# Varying an antibody interface against Fusarium myroilysin

The target was myroilysin from Fusarium, and the sequence used may represent a single domain of it. The binder was an antibody Fv, made of heavy-chain and light-chain variable domains.

Target sequence: MKITSFLASVFAAHYASAEMVYLVNSVKGNEISSGMAWYADAGSAANLARPQDYTDVTHGSNVHWEGNPVKGTFGSGVTFTSNIFSDAASKDLNKWVGSGSNGYKEFTCWKAFSNRGKPFLLYRVDGWEVYSIYYCGSKD

Starting antibody: VH: EVQLVQSGAEVKKPGASVKVSCKASGYTFTNYAMTWVRQAPGQGLEWIGGINLFLGTAIYRRKFQGRVTMTADTSTSTVYMELSSLRSEDTAVYYCARKDGSKLGYWGQGTLVTVSS VL: DVQVTQSPSSLSASVGDRVTITCRSSQSIKAPLFKPKFSWYLHKPGKAPQLLIYEASTRASGVPDRFSGSGSGTDFTLTISSLQPEDFATYYCMQHGPKEFTFGQGTKVEIK

Co-folded model of the target and the binder:
């Protein structure tokens, strides 16, 4: 499966110039985590590229993304809040699943993988594999 | 409330396989890993392995590698542990436990597996 | 492989006694930046194990304050400040590594 090719196609169709925040779950051996990965634009996420900023939301478990606001504060000091629909887990790839805000811009959020498939590997770091669950792109 | 309910006791002959189930309720199943621990008679607790339920991938203690398989069915919120090529020393009570970081805070009731030679 | 050595293997004590159980890991648990990946469990016959202490010193919800944990690096201690009749059990420490969990061999606490 060509994850980078598929993700690049999706990025180009929706968010060629938008800031991107990926809502991610990650795994390293027995450890799991959830976090947010920021990229300056959709092209910057291609080819397993590492994000330009990242923050943990949980460590040791995965956060429940759906049905409640989830906040993460990046190294820059900027806080992103996601509002993913309670039924988002049942939605298919590229379906609208909610919104987000960083206090300066509004974001639209979409399902990052088929509900019958597997999450896509976004990048690797320090033995962690980081998988996209939802992706959010800025408006304007 | 969080509950982990395991399948009933099993009696097996050497060389057979056993599959123990652990059904979870009261929490979001896929947000936590599940681990398996056993205790043989007169022995201490022994970690067997665990499965993350986000991807359904497992890690096993080396001594069980090749004999144990852990799987999950997210539609029924159930984890399975299958141990093959059973030996008499595999007689034990088998527990599932929900992993939350470094905590094993919620445990199943245990499943006695007896391997009689 | 990490080994965790627990001592003593058993002990006898009276109600009201102070009890100390120790565990020593063959490898240092890293690091002041992360909370220690070390926990303590109580196990009674016929029941599932019960979490007492996690991250070396944090009591789990509902655990009485007579239970305390301490330690860092390779050496960890569980203390029961005043033993009660319900504390008759076998106690296990556990090291949570990035790949494997390792239990100590257990300490059986018997009431005189």
């Amino acid at each position: 499966m060509k994850i980078t090719s598929f993700l690049a196609s999706v990025f180009a169709a929706h968010y060629a110039s938008a800031e991107m925040v990926y809502l991610v779950n990650s795994v390293k051996g027995n450890e799991i985590s959830s976090g947010m990965a920021w990229y300056a634009d959709a092209g910057s996420a291609a080819n397993l590229a590492r994000p330009q900023d990242y923050t943990d939301v949980t460590h040791g478990s995965n956060v429940h993304w759906e049905g409640n606001p989830v906040k993460g504060t990046f190294g820059s000091g900027v806080t992103f809040t996601s509002n993913i629909f309670s039924d988002a887990a049942s939605k298919d790839l590229n379906k609208w699943v909610g919104s987000g805000s960083n206090g300066y811009k509004e974001f639209t959020c979409w399902k990052a993988f088929s509900n019958r498939g597997k999450p896509f590997l976004l990048y690797r770091v320090d033995g962690w594999e980081v998988y996209s669950i939802y992706y959010c792109g800025s408006k304007d | 409330e969080v509950q982990l309910v395991q399948s009933g006791a099993e009696v097996k002959k050497p060389g057979a396989s056993v599959k123990v189930s652990c059904k979870a309720s009261g929490y979001t199943f896929t947000n936590y890993a599940m681990t398996w621990v056993r205790q043989a008679p007169g022995q201490g607790l022994e970690w067997i392995g665990g499965i993350n339920l986000f991807l359904g991938t497992a890690i096993y203690r080396r001594k069980f590698q090749g004999r144990v398989t852990m799987t999950a069915d997210t539609s029924t919120s159930t984890v399975y542990m299958e141990l093959s090529s059973l030996r008499s020393e595999d007689t034990a009570v088998y527990y599932c436990a929900r992993k939350d970081g470094s905590k094993l805070g919620y445990w199943g009731q245990g499943t006695l597996v007896t391997v009689s030679s | 492989d990490v080994q965790v050595t627990q001592s003593p293997s058993s002990l006898s004590a009276s109600v009201g006694d102070r009890v100390t159980i120790t565990c020593r890991s063959s490898q240092s648990i890293k690091a002041p930046l992360f909370k220690p990946k070390f926990s303590w469990y109580l196990h009674k016959p016929g029941k599932a194990p019960q979490l007492l202490i996690y991250e070396a010193s944090t009591r789990a919800s509902g655990v009485p304050d007579r239970f305390s944990g301490s330690g860092s690096g390779t050496d960890f201690t569980l203390t029961i400040s005043s033993l009660q009749p319900e504390d008759f059990a076998t106690y296990y420490c556990m090291q949570h590594g990035p790949k494997e969990f390792t239990f100590g061999q257990g300490t059986k606490v018997e009431i005189k």

Numbering runs sequentially along each chain. The site on the target comprised the strands and connecting loop from N25 to I32, a loop from G60 to H64, and nearby K118, P119 and Y131. All structures and outcomes here were computed from models of the interface, and none was measured. Each mutant was made from the running best and compared with it.

## 1. Heavy-chain T30S/F54I/G101Y

In the heavy chain, T30 grazed target N62, F54 lay against target N25, V27, P119, Y131 and I133, and G101 formed a backbone-to-backbone hydrogen bond with target G60. The triple mutant was predicted to bind far more weakly, and the starting antibody remained the running best. It could not be placed reliably on the target. Losing an aromatic ring or crowding the glycine position could have been responsible, but these effects were not separated.

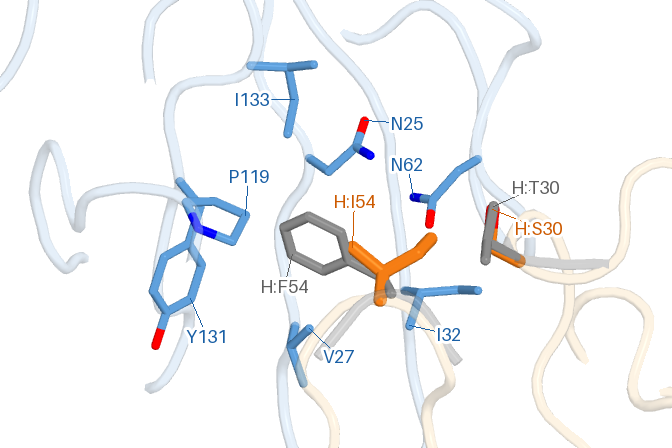
Heavy-chain F54I and T30S are overlaid on the earlier pose near target N25, V27, N62 and Y131, with old side chains gray, new ones orange and target residues blue. These views use one predicted model apiece and draw its polar contacts as dashes; the description keeps to bonds found in a majority of the models.

## 2. Heavy-chain Y32K

Y32, in CDR-H1, rested against target S61. Lysine here was computed to be strongly unfavorable and was dropped. No dependable binding pose emerged, so the explanation is tentative: a flexible, charged chain may be a poor substitute for a broad ring against this loop.

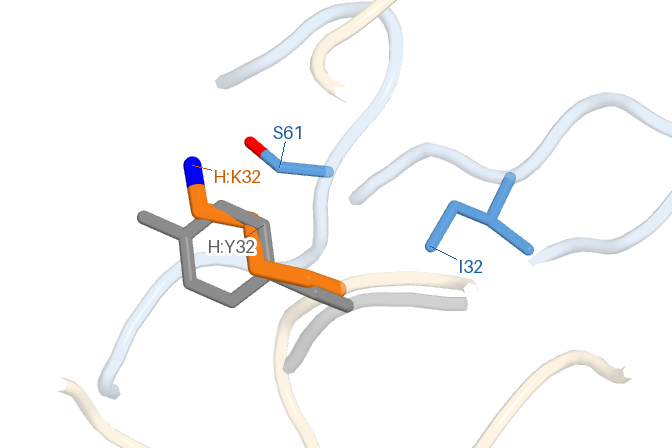
Heavy-chain Y32K is shown with target I32 and S61.

## 3. Heavy-chain L55I

L55, in CDR-H2, sat on a hydrophobic patch formed by target V27, P119 and Y131. The isoleucine mutant was a poorer predicted binder, so leucine stayed. Its pose was too uncertain to assign contacts. Isoleucine matches leucine in size but branches closer to the backbone, which suggests that shape mattered here as well as hydrophobicity.

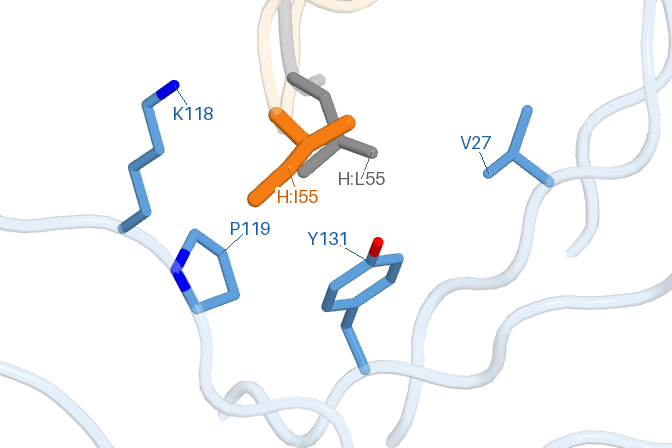
Heavy-chain L55I is shown with target V27, K118, P119 and Y131.

## 4. Light-chain E100D

E100, in CDR-L3, made only glancing contact with target N30. Predicted binding was essentially unchanged, and the mutation was not kept. Aspartate brushed the same residue, as might be expected when a peripheral side chain is shortened but keeps its charge.

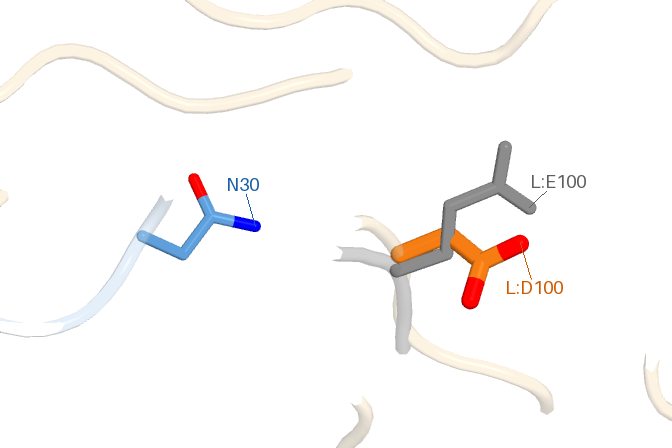
Light-chain E100D is shown beside target N30.

## 5. Light-chain K99H

The backbone of K99, in CDR-L3, hydrogen-bonded to target N30. With histidine, the modelled interface neither improved nor deteriorated, and lysine was retained. Histidine only skimmed target N30, while heavy-chain N31 gained a hydrogen bond to the backbone of target N62. The gain may have offset the loss, or the original bond may have contributed little.

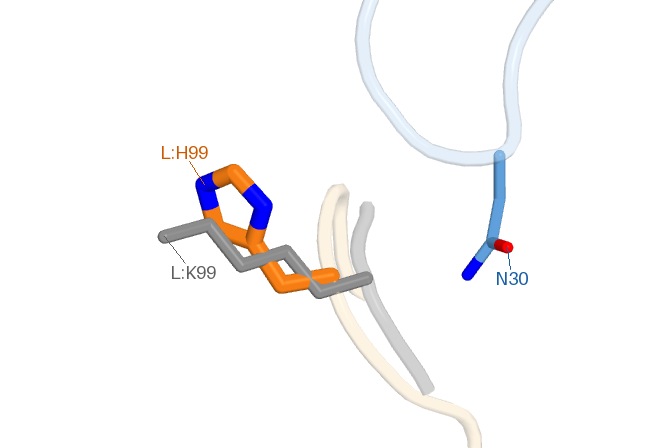
Light-chain K99H is shown beside target N30.

## 6. Heavy-chain N52I

N52, in CDR-H2, lightly touched target V27 and I32. Isoleucine was expected to enhance affinity, and this mutant became the running best. The new side chain nestled against target V27, N30 and I32, and heavy-chain I59 also gained contact with target N30. A nonpolar side chain probably suited the target's valine and isoleucine better than an amide, which is costly to bury without hydrogen-bond partners.

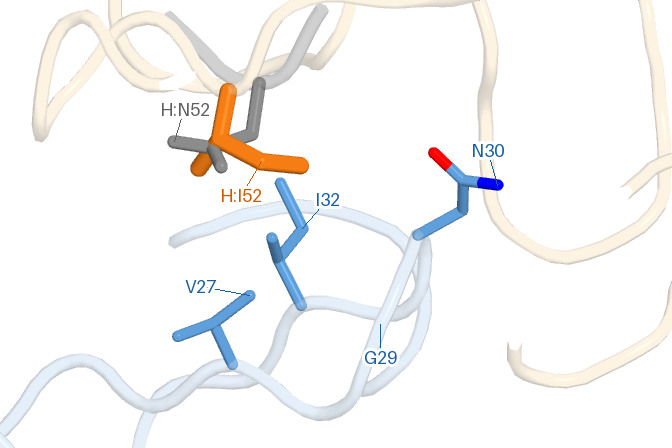
Heavy-chain N52I is shown with target V27, G29, N30 and I32.

## 7. Heavy-chain N31Y

N31, in CDR-H1, leaned on target N62, and their backbones shared a hydrogen bond. The modelled interface deteriorated sharply with tyrosine, which was not carried forward. The mutant had no trustworthy pose. One possibility is that the bulky ring prevented the close approach that backbone pairing requires.

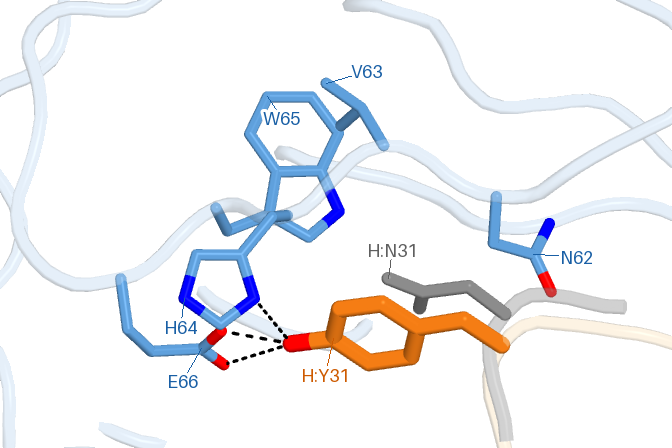
Heavy-chain N31Y is shown with target residues N62 through E66.

## 8. Heavy-chain G101N

G101, in CDR-H3, was hydrogen-bonded to target G60, backbone to backbone. Asparagine made this a much poorer predicted binder, leaving the running best as it was. The bond survived and the new side chain settled against target G60, but heavy-chain I52 lost its contact with target N30. Glycine allows backbone shapes that other residues resist, so a side chain here may have strained the loop or shifted the antibody despite adding local contact.

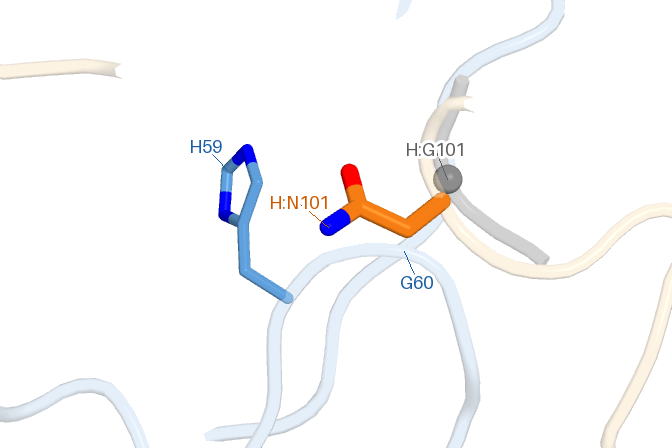
Heavy-chain G101N is shown with target H59 and G60.

## 9. Light-chain F101L

F101, in CDR-L3, pressed against target N30. The leucine mutant was predicted to bind more tightly and became the running best, with heavy-chain N52I still in place. Leucine made no consistent contact with the target, so the contacts did not explain the gain. The smaller residue may have eased crowding near target N30.

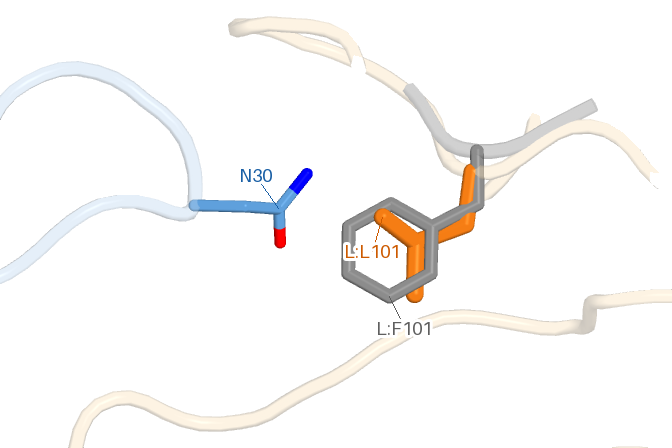
Light-chain F101L is shown beside target N30.

## 10. Heavy-chain D100E

D100, in CDR-H3, lay just within reach of target G60 and S61. Lengthening it to glutamate was computed to be neutral, and this mutant was set aside. Glutamate grazed only target G60, apparently finding no useful partner with its extra length.

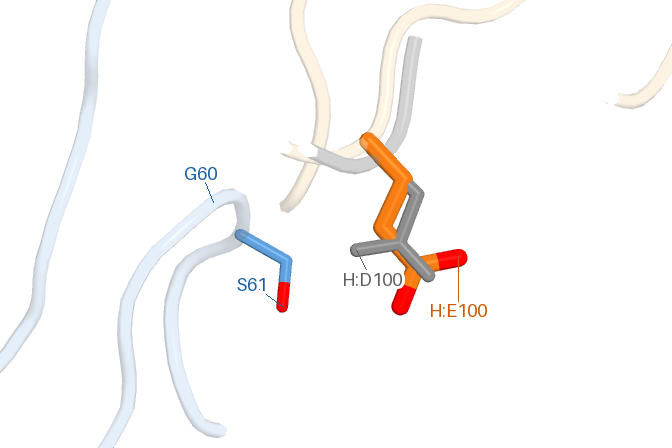
Heavy-chain D100E is shown with target G60 and S61.

## 11. Heavy-chain D100E with light-chain A31N/G97D

Heavy-chain D100 skimmed target G60 and S61. Light-chain A31, in CDR-L1, had no persistent target contact, and light-chain G97, in CDR-L3, brushed target N30. Together the mutations were computed to be favorable, and all three entered the running best.

Their own contacts hardly changed. However, light-chain P98 came to rest on target K28, and light-chain K99 lost its backbone hydrogen bond to target N30, suggesting that CDR-L3 had resettled. Since heavy-chain D100E alone had been neutral, the gain probably involved one or both light-chain mutations, although neither was tested alone.

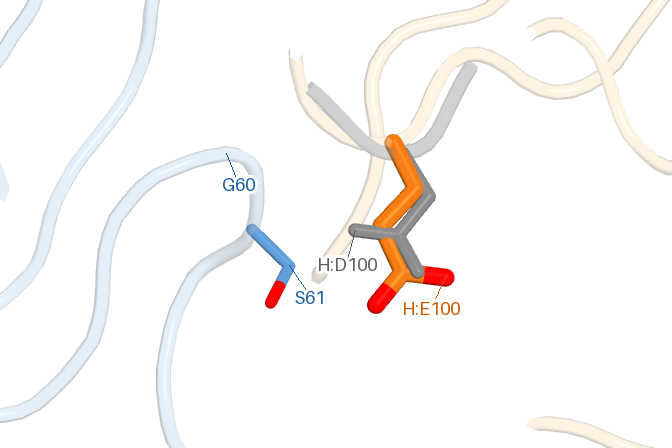
Heavy-chain D100E is shown in the combined mutant with target G60 and S61.

## 12. Heavy-chain F54M

In the running best, F54 of CDR-H2 now contacted target N25, S26, N62 and Y131. Methionine was expected to reduce affinity greatly, so phenylalanine stayed. The new residue still met target N25 and Y131 and reached P119, but it lost S26 and N62. A flexible hydrophobic chain probably could not fill this space as a flat, rigid ring did.

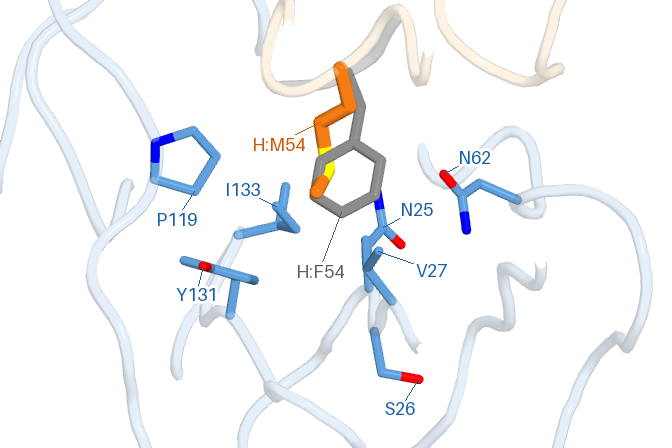
Heavy-chain F54M is shown with target N25, S26, N62, P119 and Y131.

## 13. Heavy-chain E100F

The glutamate now at heavy-chain position 100 made marginal contact with target G60 and S61. Phenylalanine left the expected affinity about the same and was not adopted. Its ring lay more fully against both residues, but a glycine and a serine offer little hydrophobic surface, which may be why the closer contact brought no benefit.

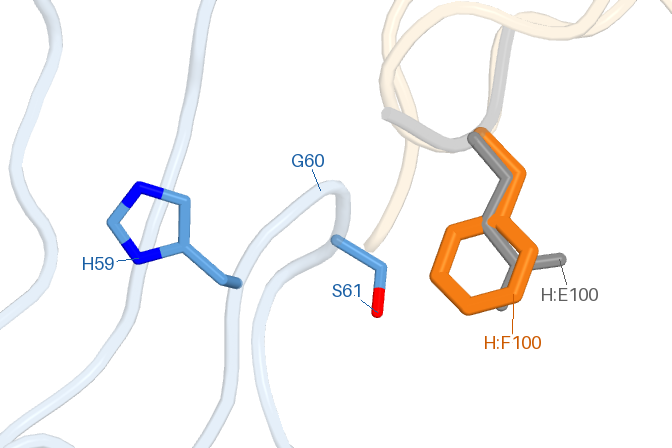
Heavy-chain E100F is shown with target H59, G60 and S61.

## 14. Heavy-chain Y32A/I52Y/F54N

In the heavy chain, Y32 touched target S61, I52 lay against target V27, N30 and I32, and F54 met target N25, S26, N62 and Y131. Predicted binding was far weaker for this mutant, and the running best stood. No reliable pose was obtained. Removing two aromatic rings and enlarging a well-fitted isoleucine could each have hurt, so no single mutation could be blamed.

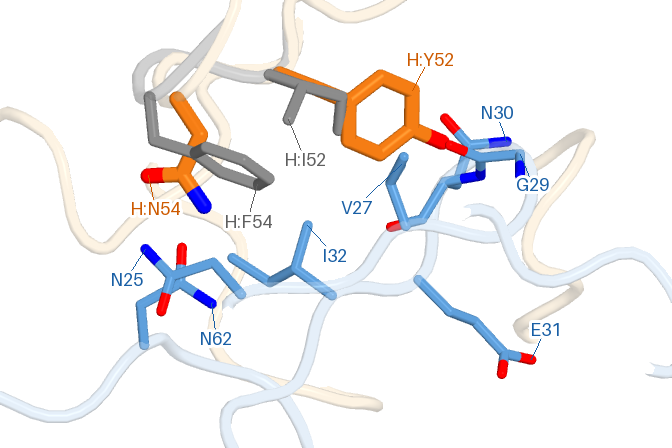
Heavy-chain F54N and I52Y are overlaid on the earlier pose near target N25, V27, N30, I32 and N62.

## The final antibody and what the predictions favor

The overall best was mutant 11, carrying heavy-chain N52I/D100E and light-chain A31N/G97D/F101L. It was a far better predicted binder than the starting antibody, and its interface was modelled with confidence.

Final antibody: VH: EVQLVQSGAEVKKPGASVKVSCKASGYTFTNYAMTWVRQAPGQGLEWIGGIILFLGTAIYRRKFQGRVTMTADTSTSTVYMELSSLRSEDTAVYYCARKEGSKLGYWGQGTLVTVSS VL: DVQVTQSPSSLSASVGDRVTITCRSSQSIKNPLFKPKFSWYLHKPGKAPQLLIYEASTRASGVPDRFSGSGSGTDFTLTISSLQPEDFATYYCMQHDPKELTFGQGTKVEIK

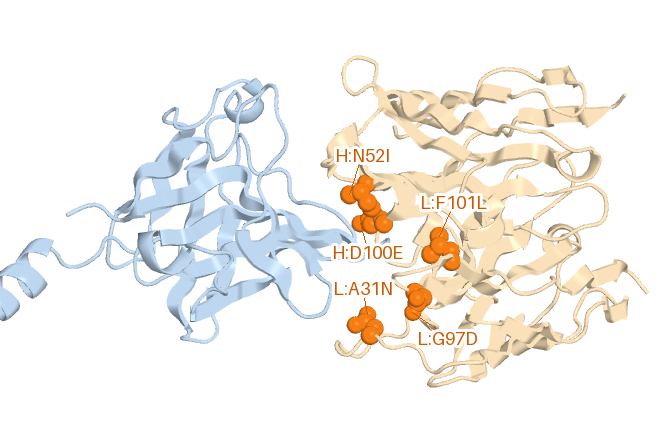
The whole final complex is shown with the target pale blue, the antibody pale orange and the side chains that differ from the start as orange spheres.

The predictions favor a hydrophobic CDR-H2 against the target's strands. In the heavy chain, that means isoleucine at 52 against target V27, N30 and I32, phenylalanine at 54 against target N25, S26, N62 and Y131, and leucine at 55 beside target Y131. Along the target's G60 to N62 stretch, they favor heavy-chain N31 and G101 for backbone pairing, with the ring of heavy-chain Y32 on target S61.

Around target N30, the final model included a hydrogen bond from heavy-chain K99 to the target backbone, backbone hydrogen bonding by light-chain P98, and a salt bridge between light-chain K37 and target E31, although these antibody residues were never varied. Leucine was preferred to phenylalanine at light-chain 101, whereas heavy-chain 100 and light-chain 99 and 100 tolerated the substitutions tried.

In the heavy chain, the predictions argue against removing the rings at 32 and 54, moving the branch point at 55, adding bulk at 31, or replacing the glycine at 101. They favor side chains matched in shape and chemistry to the surface they meet, since added contact alone did not reliably help.